Engineer: The target is a DUF465 domain-containing protein from Aureimonas.

Target sequence: MGDQEQAALRLQASRLRQEHADFDAAINAMELLGCDRLQIQRMKKKKLAVKDRLQDVEDQIIPDISA

Starting nanobody, numbered sequentially along the chain: DVQLVESGGGLVQAGGSLRLSCAASGFTFSDYSMYWGRQAPGKGREWVSGIMAPSGITAYASSVKGRFTISRDNAKNTLYLQMNNLKPEDTALYYCVKTLGPYGSGVRLTEDSFYWGQGTQVTVSS

Analyst: All structures and binding effects here are computed predictions that experiments would have to confirm.

Engineer: The first step is R108Y in the binder's CDR3, where the arginine just grazes the target's N28. What happens?

Analyst: The modelled interface deteriorates, and the starting design remains the current lead. The variant has no reliable pose, and so faint an original contact does little to explain why.

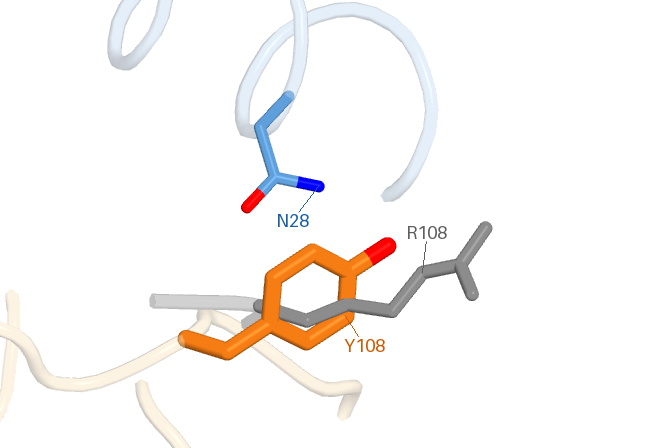
R108Y beside target N28, with the old side chain gray, the new one orange and target residues blue. Here and below, any dashes link polar atoms that lie close in one sampled model; the description keeps to bonds found in a majority of the models.

Engineer: In CDR1, Y35 rests against the target's A29 and L33. What does Y35E do?

Analyst: It makes the modelled interface deteriorate. No dependable pose emerges, probably because a charged carboxylate is a poor partner for two nonpolar side chains.

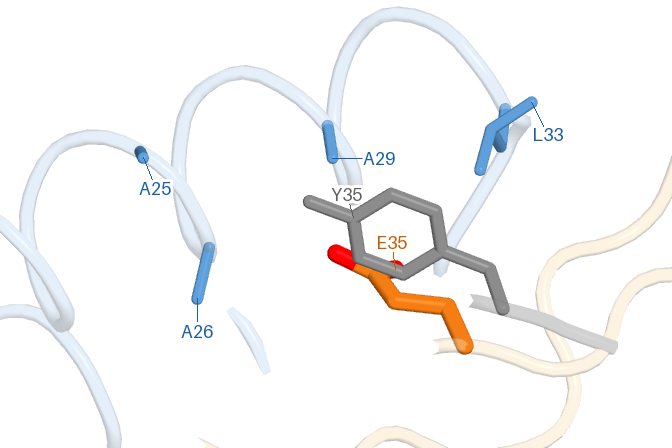
Y35E with target A25, A26, A29 and L33.

Engineer: And Y35S, which puts a small hydroxyl side chain against that same pair?

Analyst: Here the deterioration is large, and the binder's placement is uncertain. Serine is likely too short to cover the surface the ring covers.

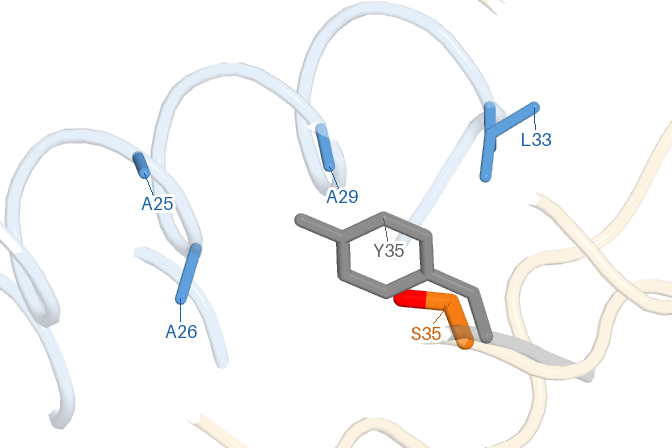
Y35S with target A25, A26, A29 and L33.

Engineer: Y35F keeps the ring facing A29 and L33 but removes its hydroxyl. How does that fare?

Analyst: The modelled interface holds about level, so the current lead keeps its tyrosine. Phenylalanine touches target A29 but no longer L33. Backbone hydrogen bonds from binder W47 to target G34 and from binder L109 to target N28 also disappear. Still, comparing the replacements here suggests that the ring matters more than the hydroxyl.

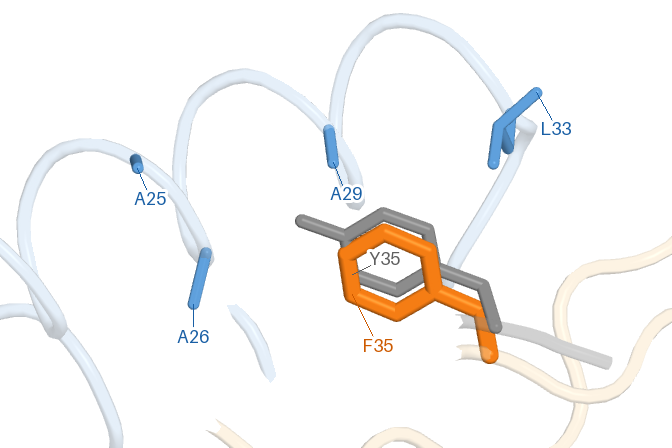
Y35F with target A25, A26, A29 and L33.

Engineer: E111 in CDR3 only brushes the target's L32. What about E111D?

Analyst: The modelled interface deteriorates sharply, with no trustworthy pose. Aspartate keeps the charge and is just one carbon shorter, so the contacts don't account for an effect this large.

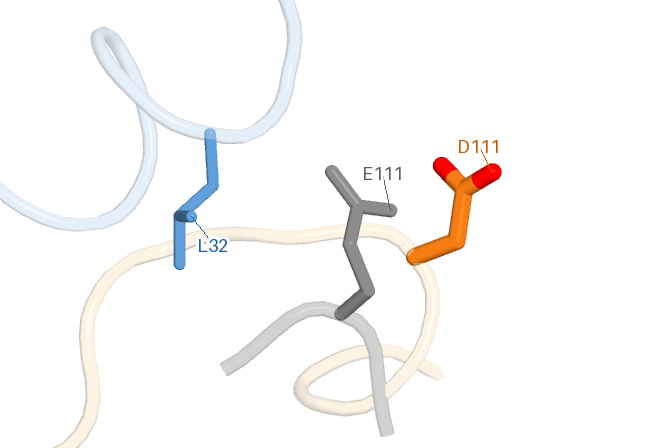
E111D laid onto the earlier design's pose, with target L32.

Engineer: In CDR2, S55 hydrogen-bonds to the target's D22, through its backbone as well as its side chain. What comes of S55H?

Analyst: A large deterioration of the modelled interface, with the pose unresolved. The bulkier histidine probably cannot reproduce serine's close fit against the carboxylate.

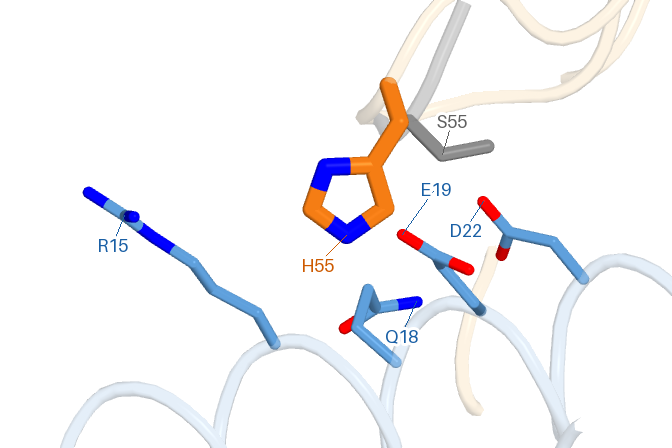
S55H laid onto the earlier design's pose, with target R15, Q18, E19 and D22.

Engineer: Nearby, binder I57 sits against the target's E19 and F23. How does I57L compare?

Analyst: The modelled interface deteriorates. Leucine retains F23 but loses E19. Binder A59 also loses target M43, and binder W47 its backbone bond to target G34. The two side chains are equally large, so isoleucine's branching close to the backbone seems to matter.

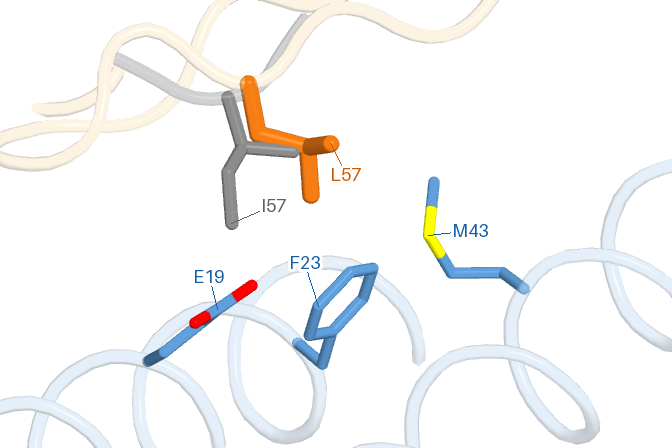
I57L with target E19, F23 and M43.

Engineer: F114 in CDR3 lies against the target's A29, L32 and L33. What is predicted for F114E?

Analyst: The modelled interface deteriorates severely, and no convincing pose is found. The likely cost is trading a ring for a charge on a hydrophobic patch of helix.

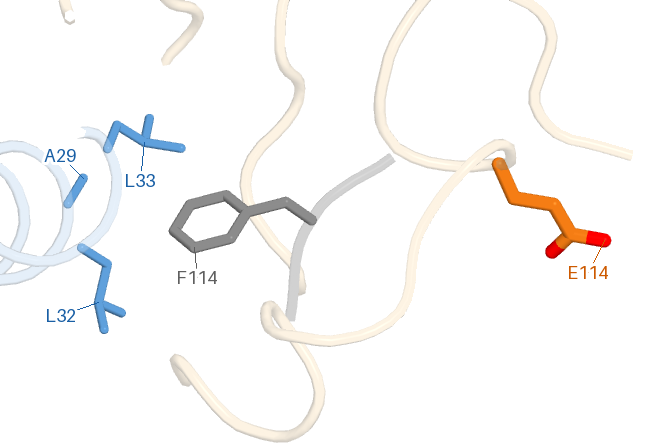
F114E laid onto the earlier design's pose, with target A29, L32 and L33.

Engineer: At the base of CDR3, V97 makes only glancing contact with the target's L33. What does V97A do?

Analyst: It brings a steep deterioration and leaves the pose uncertain. That light contact hardly explains it, though valine may help support the surrounding binder residues.

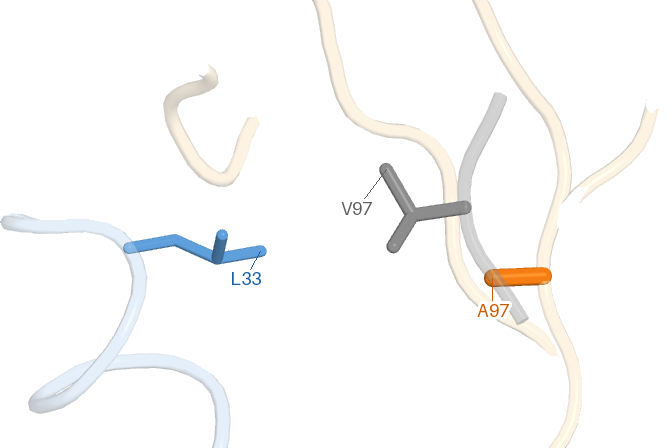
V97A with target L33.

Engineer: Back at the ring facing target A29, L32 and L33, what about F114A?

Analyst: The modelled interface again deteriorates greatly, without a reliable pose. Alanine adds no charge, so losing the ring's broad nonpolar surface appears costly in itself.

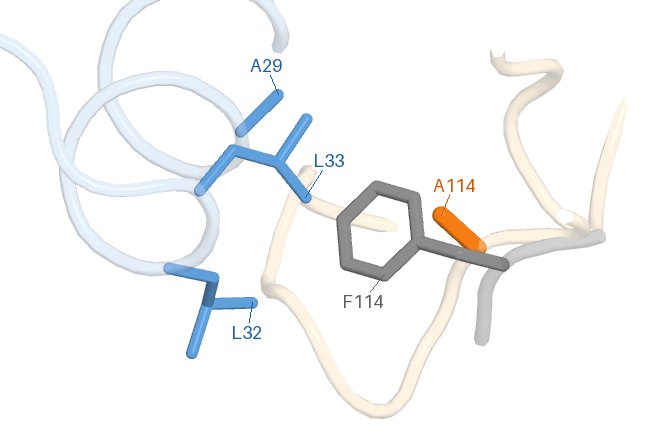
F114A laid onto the earlier design's pose, with target A29, L32 and L33.

Engineer: L109 in CDR3 touches the target's N28 and A29, and its backbone hydrogen-bonds to N28. How does L109S fare?

Analyst: The deterioration is large, and the model cannot place the binder with confidence. Serine could offer the same backbone bond, which points to leucine's nonpolar bulk as the missing contribution.

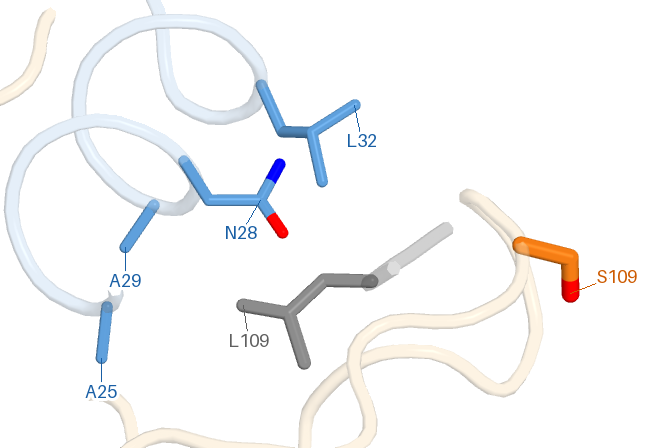
L109S laid onto the earlier design's pose, with target A25, N28, A29 and L32.

Engineer: I57R puts a positive charge where isoleucine meets the target's E19 and F23. What follows?

Analyst: The modelled interface deteriorates, and no dependable pose shows a salt bridge to E19. As with leucine, the loss of isoleucine's compact shape beside F23 may be responsible.

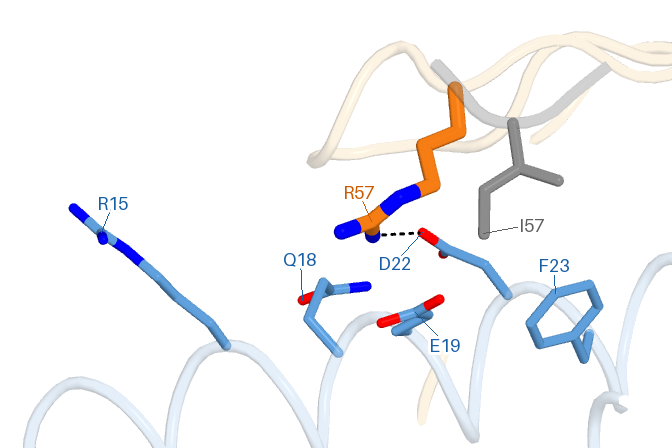
I57R with target R15, Q18, E19, D22 and F23.

Engineer: F114Y adds a hydroxyl to the ring that contacts target A29, L32 and L33. What is the result?

Analyst: Even this makes the modelled interface deteriorate heavily, with no settled pose. The site may lack room or a partner for the hydroxyl. Unlike binder position 35, it distinguishes strongly between the two aromatic residues.

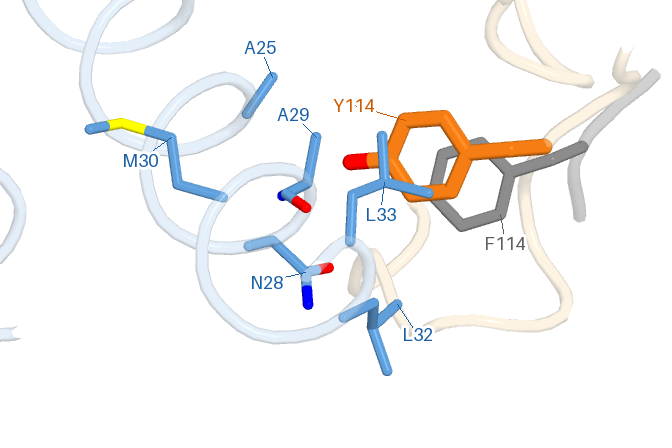
F114Y laid onto the earlier design's pose, with target A25, N28, A29, M30, L32 and L33.

Engineer: What about S55V, at the serine that hydrogen-bonds to target D22?

Analyst: The modelled interface deteriorates markedly, and the pose is unreliable. Valine has no hydroxyl to offer the carboxylate. Together with histidine, this suggests the position needs both small size and a hydrogen-bond donor.

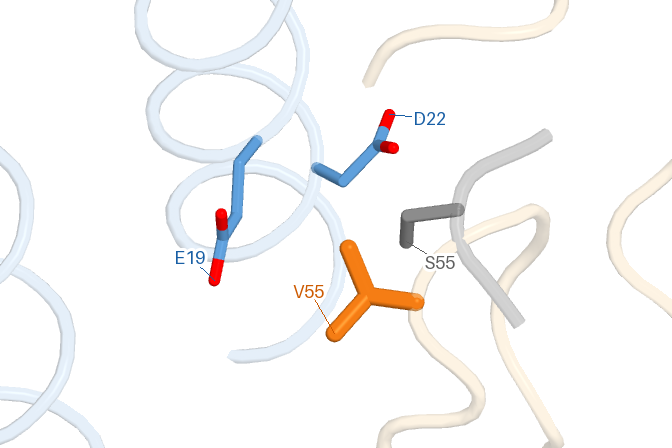
S55V with target E19 and D22.

Engineer: G106 in CDR3 has no consistent contact with the target. What does G106T do?

Analyst: The modelled interface improves, and this variant becomes the current lead. Threonine makes no lasting target contact either, so the contacts don't explain the gain. It may restrict a flexible loop, since threonine allows fewer backbone conformations than glycine.

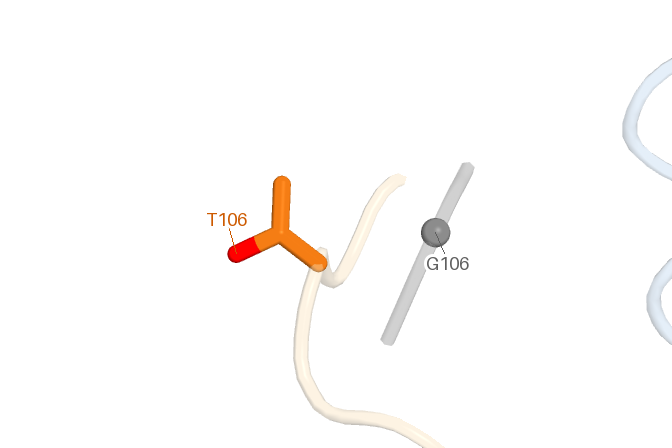
G106T with the old binder laid onto the new pose and no target residue close enough to draw.

Engineer: With T106 in place, the next step is P54G in CDR2, where proline leans on the target's Q18. What happens?

Analyst: Against the current lead, the modelled interface deteriorates, so proline stays. Glycine only skims target Q18 and D22. Binder Y103 picks up contact with Q18, but binder S55 loses its packing against D22. Proline's rigidity probably helps position that neighboring serine.

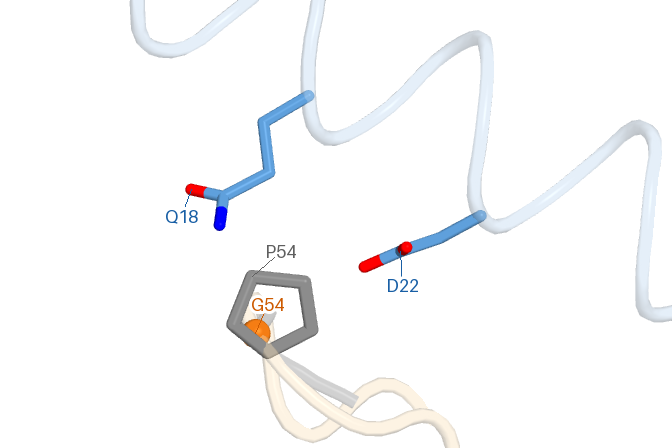
P54G with target Q18 and D22.

Engineer: G101 in CDR3 also lacks any regular target contact. How does G101A fare on the current lead?

Analyst: This replacement improves the modelled interface and is carried forward. Alanine itself forms no persistent target contact, while binder A59 gains one with target M30. The effect looks indirect, perhaps again through a less flexible CDR3.

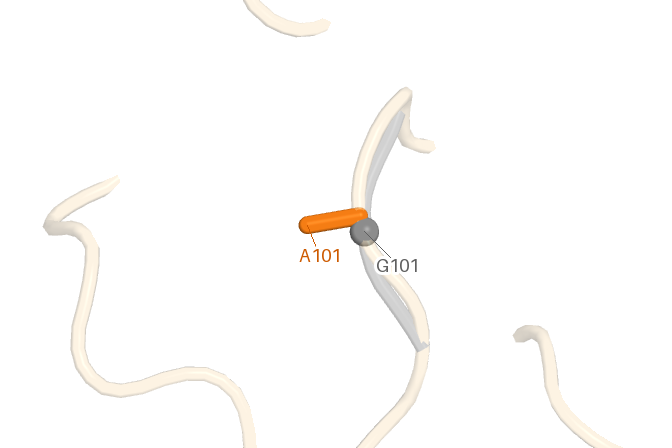
G101A, with no target residue close enough to draw.

Engineer: Which design is best overall?

Analyst: The one carrying G106T and G101A. Its modelled interface improves greatly over the start, although confidence in that interface is only moderate.

Final sequence: DVQLVESGGGLVQAGGSLRLSCAASGFTFSDYSMYWGRQAPGKGREWVSGIMAPSGITAYASSVKGRFTISRDNAKNTLYLQMNNLKPEDTALYYCVKTLAPYGSTVRLTEDSFYWGQGTQVTVSS

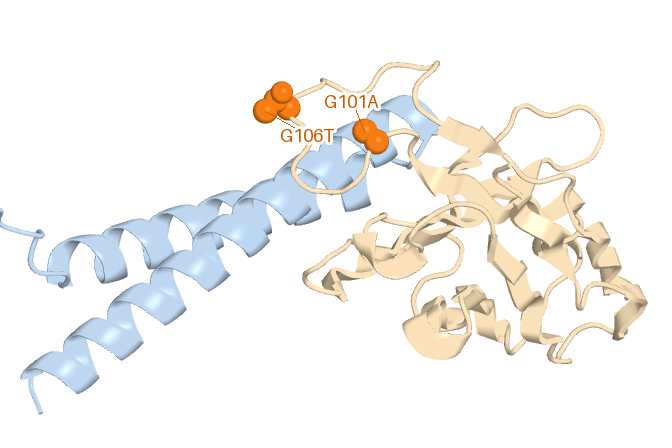
The whole final complex, with the target pale blue, the binder pale orange and the side chains that differ from the start as orange spheres.

Engineer: What does this target want from a binder?

Analyst: The predictions favor nonpolar cover for the target's A29, L32 and L33. On the binder, that means an aromatic ring at 35, phenylalanine at 114 and leucine at 109. Framework W47 and W116 also meet target L33, and framework S62 hydrogen-bonds to target D36 and Q39, though none of the three is varied here.

In CDR2, they favor a small hydrogen-bond donor, S55, facing target D22, with rigid P54 against Q18 and branched I57 against E19 and F23. In CDR3, they favor alanine at 101 and threonine at 106 over glycine, possibly to steady the loop.

They argue against putting charges or small side chains on the hydrophobic patch, adding a hydroxyl at binder 114, or assuming that a light contact is expendable. Binder V97, R108 and E111 scarcely touch the target at the start, yet the modelled interface deteriorates with each replacement tried there.